Variants of a minibinder against a Vibrio DUF4198 protein

The target was a DUF4198 domain-containing protein from Vibrio.

Target sequence: MKTLYTTMLATLVFSTAAMASTSTGIKLDVISHVSDQAVVKVTQDGQPLANYPVEIKGLGEQNRMTDENGQLVVSNAAGSGSKYILTVEDAQGQQVSEQVFLKNKRQ

Starting minibinder sequence: SREEIMRINRSLTRLAERYLREHGYYGLLPEVFIDPEEGTVTLYIFTLRPLTEEDERVIAEAAEEVKRIVGVEIFVEHHQYLLLQ

Computed backbone of the complex, before any changes:
Amino acid sequence: MKTLYTTMLATLVFSTAAMASTSTGIKLDVISHVSDQAVVKVTQDGQPLANYPVEIKGLGEQNRMTDENGQLVVSNAAGSGSKYILTVEDAQGQQVSEQVFLKNKRQ
Amino acid sequence: SREEIMRINRSLTRLAERYLREHGYYGLLPEVFIDPEEGTVTLYIFTLRPLTEEDERVIAEAAEEVKRIVGVEIFVEHHQYLLLQ
Repeated sequence: MKTLYTTMLATLVFSTAAMASTSTGIKLDVISHVSDQAVVKVTQDGQPLANYPVEIKGLGEQNRMTDENGQLVVSNAAGSGSKYILTVEDAQGQQVSEQVFLKNKRQ
Repeated sequence: SREEIMRINRSLTRLAERYLREHGYYGLLPEVFIDPEEGTVTLYIFTLRPLTEEDERVIAEAAEEVKRIVGVEIFVEHHQYLLLQ
């Protein structure tokens, strides 16, 4: 019998597990997610971190930078629905990660 | 290969889309994903709204159709879209 509505791989990954470390003050949040795009925001103690590096794993590994508002747009260019894992690292080397599944752009 | 898996994912996604459309359902946006690293197959369902009981039944039917084609158990995950505000 199949498992219906399994949320184990679900929407929000709380960054506690890597981890031990939601205590860093740095947060990575998905603030918009529609179709093949998501907008993520990086804050530290409630303040946006501009020009801050974010590692994106999903079509290889990329390093991107947040904009002046601490935000970054992630788009799926894979040609098929794909998972993307975004990771930020604070000054002490503690990591916070977030996963999004983005649909195929051409559906 | 990665390209072949992506082709299969697109084909299964179109199957799920057709199934939902033929049953008059347009608010459930499917995506089928084979994850070779995890060894899993997942039917993702995206919506702009929370699921109703009717939605859950229709999703289960679509999942059974995908399962029939792939021949293995599949996972179903629901994600409600998050609009920028």

All structures and effects on binding were computed, not measured.

The first variant put aspartate in place of the binder's Glu64, a residue in helix 2 with no steady target contact. The edit appeared to have no effect on predicted binding. Asp64 kept the negative charge and likewise made no lasting contact, so the shorter side chain probably mattered little. The starting design remained the incumbent.

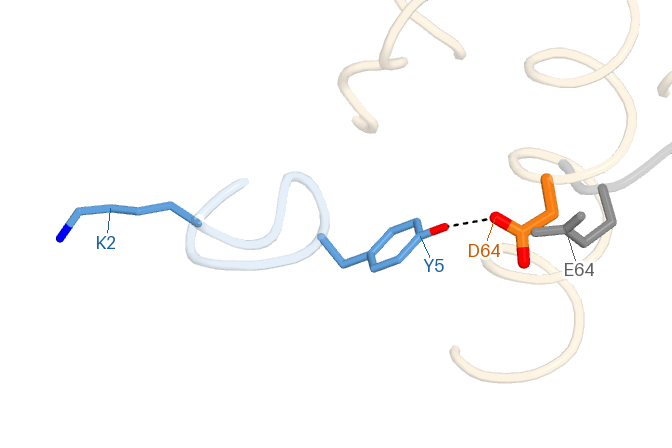
Aspartate in place of Glu64, with the old side chain in gray, the new one in orange, and target residues Lys2 and Tyr5 in blue. Here and below, any dashes link polar atoms that lie close in one sampled model; the text counts only contacts that most of the models share.

Next came alanine in place of Leu84, which lay in the binder's C-terminal loop against the target's Ile31 and Ser32. The call on predicted binding: no difference. Ala84 only grazed those residues, suggesting that the leucine's packing had contributed little. The edit was not kept.

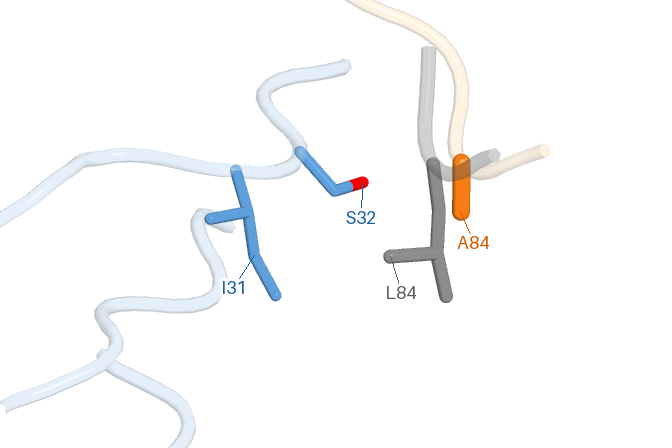
Alanine in place of Leu84, with target residues Ile31 and Ser32.

Serine was tried in place of His79, in the binder's strand 3, where the histidine had no consistent target contact. The takeaway was that predicted binding deteriorated. The variant could not be placed reliably on the target, a result the histidine's contacts did not explain. His79 stayed.

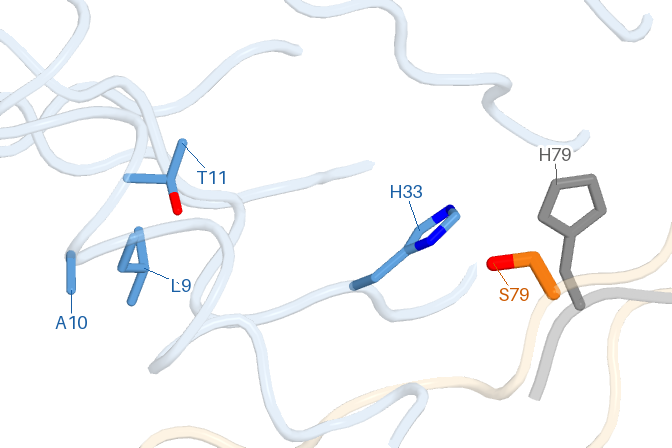
Serine in place of His79, with target residues Leu9, Ala10, Thr11 and His33.

The following variant combined tryptophan in place of Glu73, in a binder loop, with serine in place of His79. Neither original residue touched the target steadily. The pair appeared to impair predicted binding severely, and no dependable binding pose emerged. The drop exceeded that for Ser79 alone, so the bulky tryptophan may have added a penalty, though it was not tested by itself. Both edits were dropped.

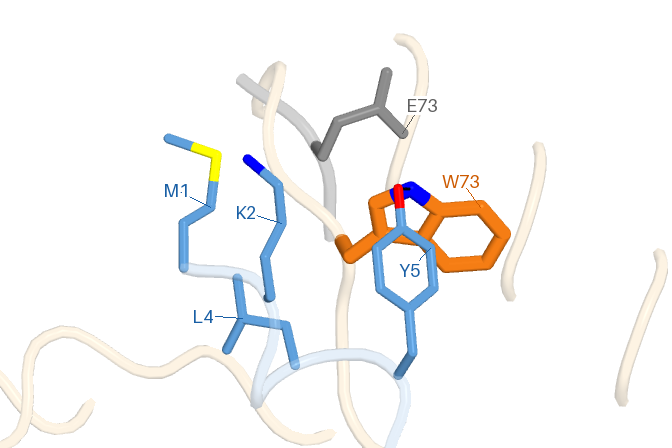
Tryptophan in place of Glu73, with target residues Met1, Lys2, Leu4 and Tyr5.

Lysine went in place of Glu31, in the binder's strand 1. The glutamate had formed a salt bridge with the target's Lys103, hydrogen-bonded to its Gly81 backbone, and rested against its Phe101 and Lys103. The computed call: far worse. The binder no longer had a well-defined placement, plausibly because reversing the charge turned attraction to Lys103 into repulsion. Glu31 was retained.

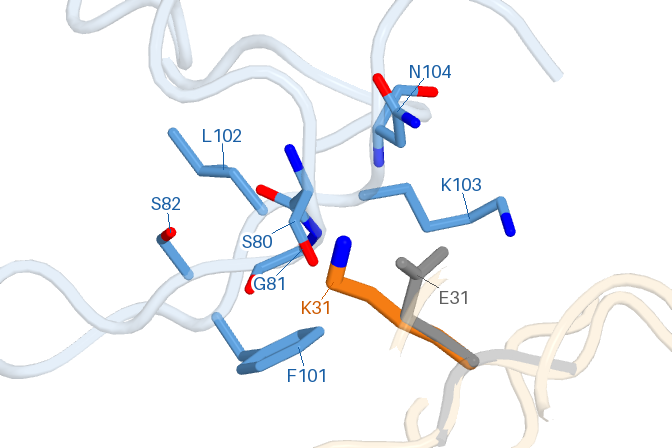
Lysine in place of Glu31, overlaid on the incumbent's pose, with target residues including Gly81, Phe101 and Lys103.

Valine in place of Ile59 trimmed a side chain in the binder's helix 2 that had no stable target contact. The takeaway was that predicted binding held steady. The pose shifted, but Val59 made no stable contact either, and this small hydrophobic change seemed to be tolerated. The incumbent stood.

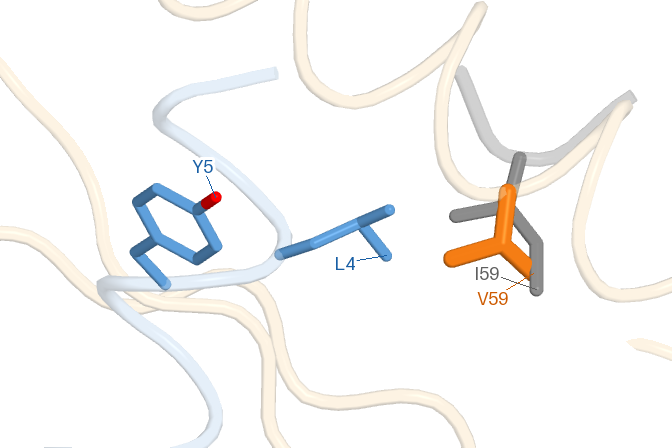
Valine in place of Ile59, with target residues Leu4 and Tyr5.

Glutamate was put in place of Met6, which leaned from the binder's helix 1 against Ala78 and Ser80 in a target loop. The edit appeared to improve predicted binding, and this variant became the incumbent. Glu6 lay against the target's Gly79 and Ser80 and hydrogen-bonded to the Gly79 backbone. Elsewhere, binder Arg2 reached target Leu59, binder Asn9 hydrogen-bonded to target Ser80, and binder Phe33 met target Ser82. A loop of such small residues leaves its backbone accessible, which probably suited a carboxylate better than a nonpolar methionine.

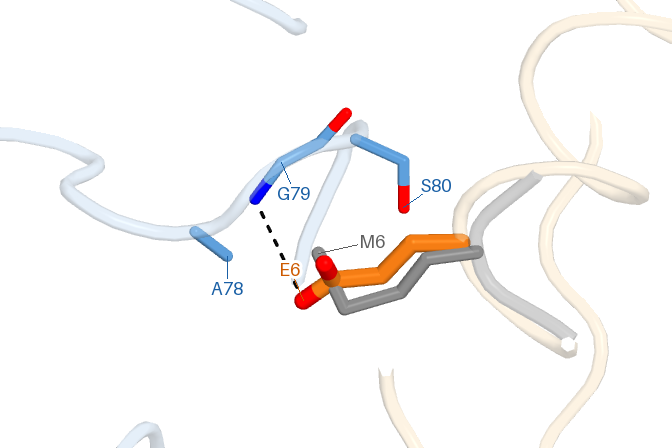
Glutamate in place of Met6, with target residues Ala78, Gly79 and Ser80.

Lysine then went in place of the binder's new Glu6, the partner of the target's Gly79 and Ser80. The call on modelled binding: far worse. No trustworthy pose was obtained. Lysine is long enough to reach, but its positive tip cannot accept a hydrogen bond, which likely made it a poor match for this loop. Glu6 was kept.

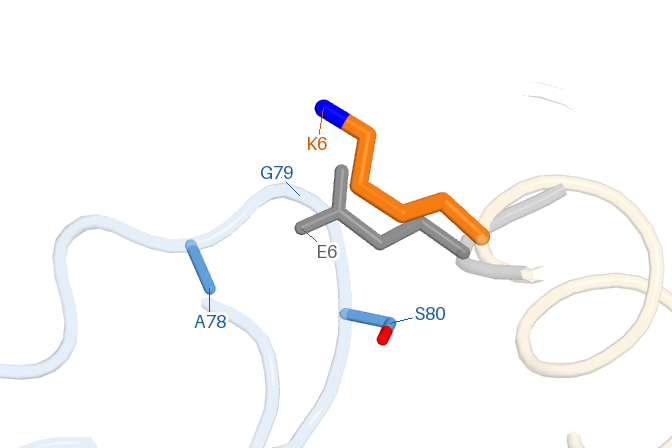
Lysine in place of Glu6, overlaid on the incumbent's pose, with target residues Ala78, Gly79 and Ser80.

Asparagine in place of Phe33 removed a ring in the binder's strand 1 that touched the target's Ser82, Lys83 and Phe101. The takeaway was that computed binding stayed about level. In a shifted pose, Asn33 touched only Phe101, and the salt bridges from binder Asp35 and Glu38 to target Lys83 were gone. The contacts around Lys83 therefore seemed dispensable, at least in that pose. The edit was not carried forward.

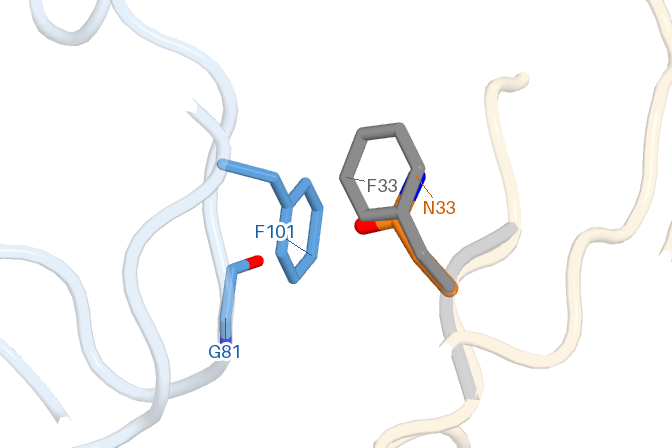
Asparagine in place of Phe33, with the incumbent overlaid on the variant's pose, and target residues Gly81 and Phe101.

Histidine was tried in place of the binder's Glu31, which now hydrogen-bonded to the target backbone at Gly81 and Asn104, touched Phe101 and paired with Lys103. The edit appeared to impair predicted binding sharply, leaving no reliable pose. Since a largely neutral histidine also did badly, the loss of the carboxylate probably mattered in itself, apart from any repulsion caused by lysine. Glu31 stayed.

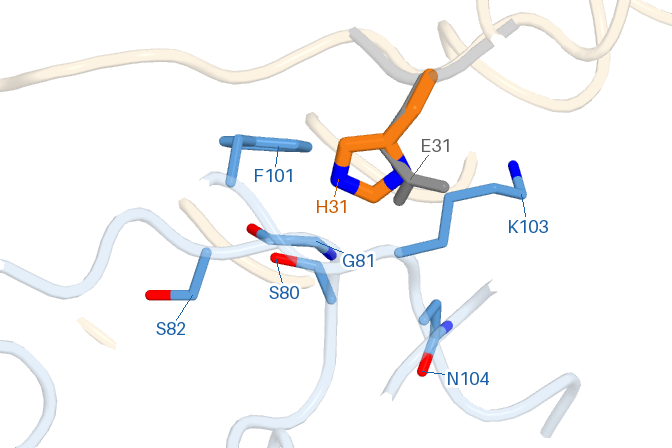
Histidine in place of Glu31, overlaid on the incumbent's pose, with target residues including Gly81, Lys103 and Asn104.

Another variant carried serine in place of Glu6 and leucine in place of Tyr44, in the binder's strand 2. The glutamate had engaged the target's Gly79 and Ser80, and the tyrosine its Phe101. The predicted call for the pair: far worse. The pose moved, and Ser6 hydrogen-bonded to target Ser80 while binder Asn9 stopped doing so. Leu44 still met Phe101. Serine may have been too short to bond with Gly79, but the effects of the two edits could not be separated. Neither was kept.

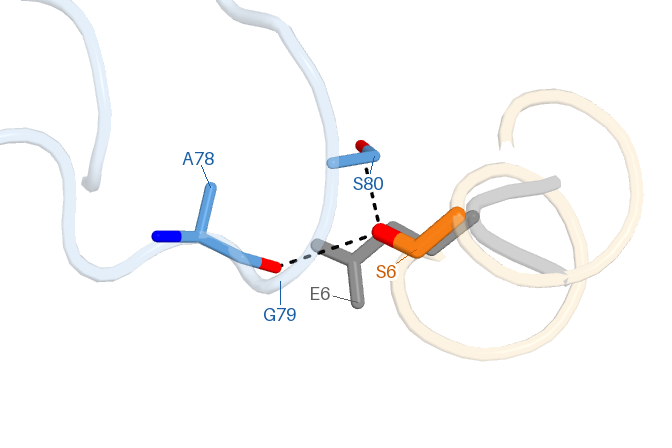
Serine in place of Glu6, with the incumbent overlaid on the variant's pose, and target residues Ala78, Gly79 and Ser80.

Histidine in place of the binder's Tyr44 was paired with proline in place of its Leu84. The tyrosine had rested on target Phe101, while the leucine by now only brushed target Ile31 and Ser32. The takeaway was that predicted binding improved, and both edits entered the incumbent. His44 stayed on Phe101, and Pro84 settled against Ser32. Binder Glu31 gained packing with target Asn104, while binder Pro30 lost its backbone hydrogen bond to target Lys103. A smaller ring or a stiffer tail could have helped, and this variant did not distinguish them.

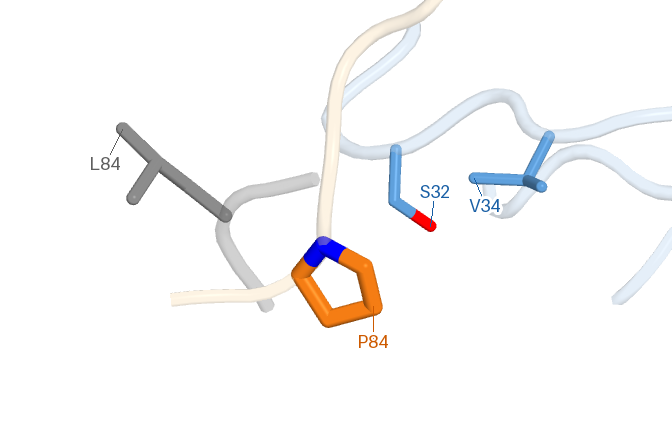
Proline in place of Leu84, with target residues Ser32 and Val34.

Phenylalanine went in place of the binder's His44, which sat against target Phe101. This appeared to impair modelled binding. Phe44 still touched Phe101, and the bond from binder Pro30 to target Lys103 returned. Binder Glu31 gained packing with target Gly81 but lost its hydrogen bond and packing with Asn104. The smaller, polar histidine may have allowed a better fit nearby, and it was retained.

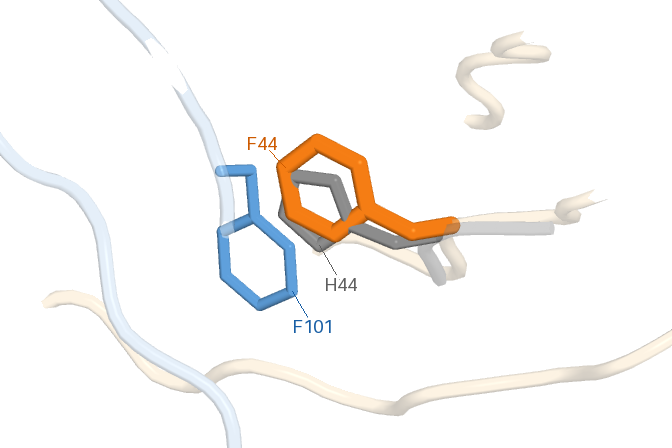
Phenylalanine in place of His44, with target residue Phe101.

Two binder loop edits followed, glutamine in place of Glu38 and leucine in place of Tyr81. The glutamate had formed a salt bridge with target Lys83. The tyrosine had lain across target His33, Val34 and Ser35, hydrogen-bonding to the Ser35 backbone. The computed call: worse. Gln38 scarcely reached Lys83, and Leu81 touched only His33. Either loss could have been responsible, although the Lys83 bridge had earlier seemed expendable. The incumbent was unchanged.

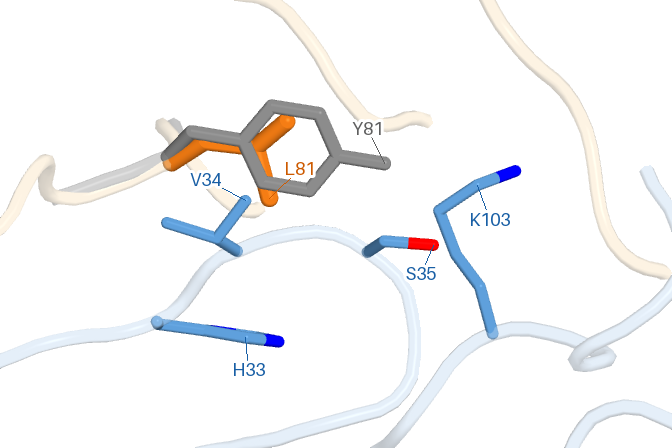
Leucine in place of Tyr81, with target residues His33, Val34, Ser35 and Lys103.

Aspartate in place of Tyr81 came together with tryptophan in place of Pro84. In the binder's tail, the tyrosine had covered target His33 through Ser35, and the proline had touched target Ser32. The takeaway was that predicted binding deteriorated greatly. Asp81 met only target Val34, Trp84 just skimmed target Ile31, and binder Phe46 lost contact with target His33. Poorer packing along this target strand was a likely cause, though neither edit was isolated. Both were discarded.

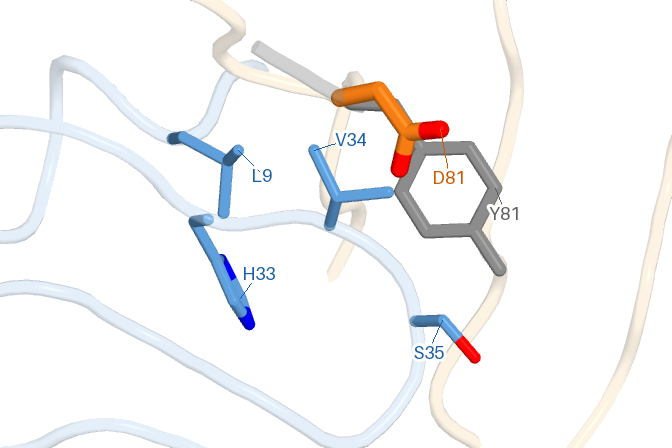
Aspartate in place of Tyr81, with the incumbent overlaid on the variant's pose, and target residues including His33, Val34 and Ser35.

Asparagine was put in place of Leu82, a binder tail residue that nestled against the target's Ile31 and Ser32 and bonded backbone to backbone with its His33. The edit appeared to impair predicted binding heavily. Asn82 kept the backbone pairing and the Ser32 contact, and added a hydrogen bond to the His33 backbone, but lost Ile31. The added bond apparently could not replace hydrophobic packing on the isoleucine. Leu82 stayed.

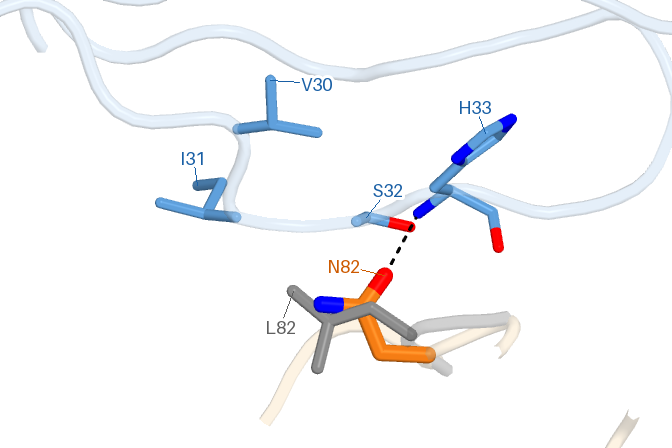
Asparagine in place of Leu82, with target residues Val30, Ile31, Ser32 and His33.

Phenylalanine was tried in place of Leu83, a binder tail residue in only glancing contact with the target's Ser32 and Val34. The call on predicted binding: better. Phe83 packed against Val34, and binder Leu29 gained contact with target Lys103, although binder Tyr81 lost its hydrogen bond to target Ser35. The larger ring probably covered the nonpolar valine more fully. This variant became the incumbent.

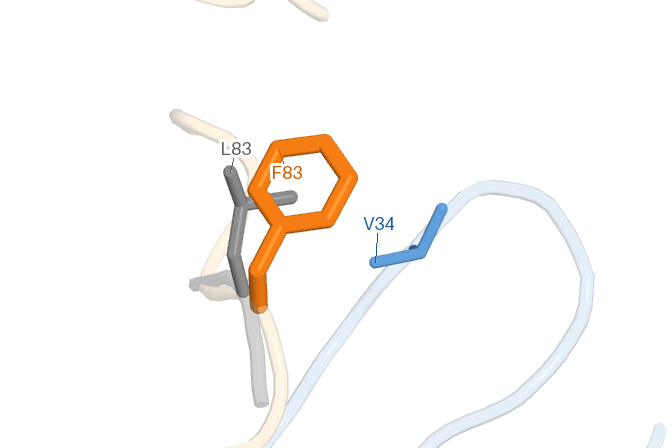
Phenylalanine in place of Leu83, with target residue Val34.

Tyrosine in place of the binder's His44, still resting on target Phe101, restored the starting residue there. The takeaway was that computed binding deteriorated. Tyr44 touched Phe101 in a shifted pose. Binder Tyr81 reached target Lys103, but the binder's Leu29, Glu31 and Phe46 lost packing with the target's Lys103, Asn104 and His33, respectively. As a single edit, this supported a benefit from histidine itself, perhaps because both larger rings disturbed neighbouring contacts. His44 was kept.

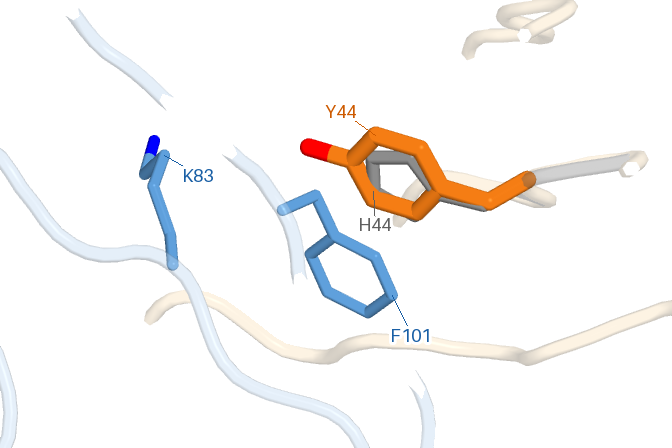
Tyrosine in place of His44, with the incumbent overlaid on the variant's pose, and target residues Lys83 and Phe101.

Asparagine went in place of the binder's Glu6, which lay along target Ala78, Gly79 and Ser80 and hydrogen-bonded to the Gly79 backbone. The edit appeared to weaken predicted binding. Asn6 touched Ser80 and bonded to the Ala78 backbone instead. Binder Arg2 lost target Leu59, and binder Asn9 lost its bond to target Ser80. Glutamate's reach and negative charge together probably seated helix 1 better, and it stayed.

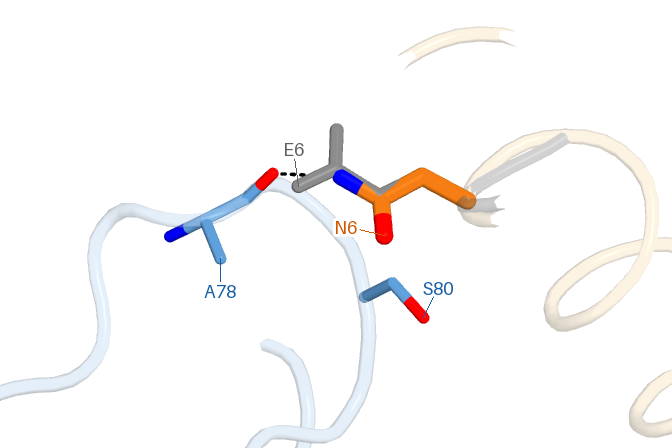
Asparagine in place of Glu6, with the incumbent overlaid on the variant's pose, and target residues Ala78 and Ser80.

The best design overall carried glutamate in place of Met6, histidine in place of Tyr44, phenylalanine in place of Leu83 and proline in place of Leu84. Its predicted binding was far better than that of the start, and its interface was modelled with confidence.

Final sequence: SREEIERINRSLTRLAERYLREHGYYGLLPEVFIDPEEGTVTLHIFTLRPLTEEDERVIAEAAEEVKRIVGVEIFVEHHQYLFPQ

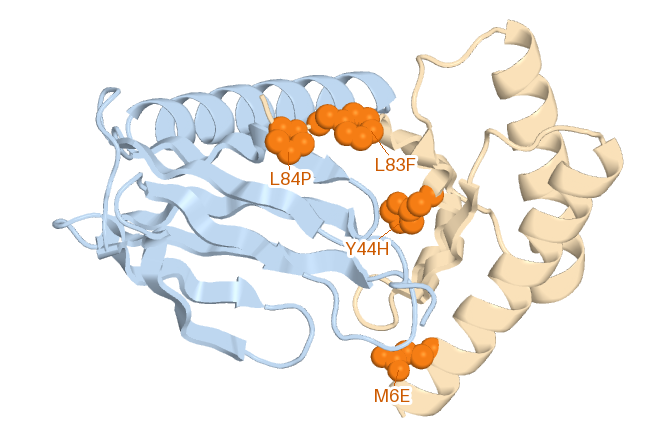
The whole final complex, with the target in pale blue, the binder in pale orange, and side chains that differ from the start as orange spheres.

The predictions favored a binder with glutamates at positions 6 and 31, the first bonding to the target's Gly79 backbone and the second pairing with its Lys103 and nearby backbone. Against the target's Phe101, they preferred histidine at binder position 44 to phenylalanine or tyrosine. Along the target's Ile31 to Ser35, they favored a largely hydrophobic binder tail, with Leu82 on Ile31 and backbone-paired to His33, Phe83 on Val34, and probably Tyr81, which was only edited in pairs. Binder His79, which touched target His33 in the final complex, was also worth keeping, whereas binder Phe33 and the salt bridges to target Lys83 seemed less critical, and the contribution of binder Pro84 was never isolated. The binder edits to avoid, by these predictions, were lysine at 6 or 31, histidine at 31, a short neutral side chain at 6, serine at 79, and a polar residue such as asparagine at 82.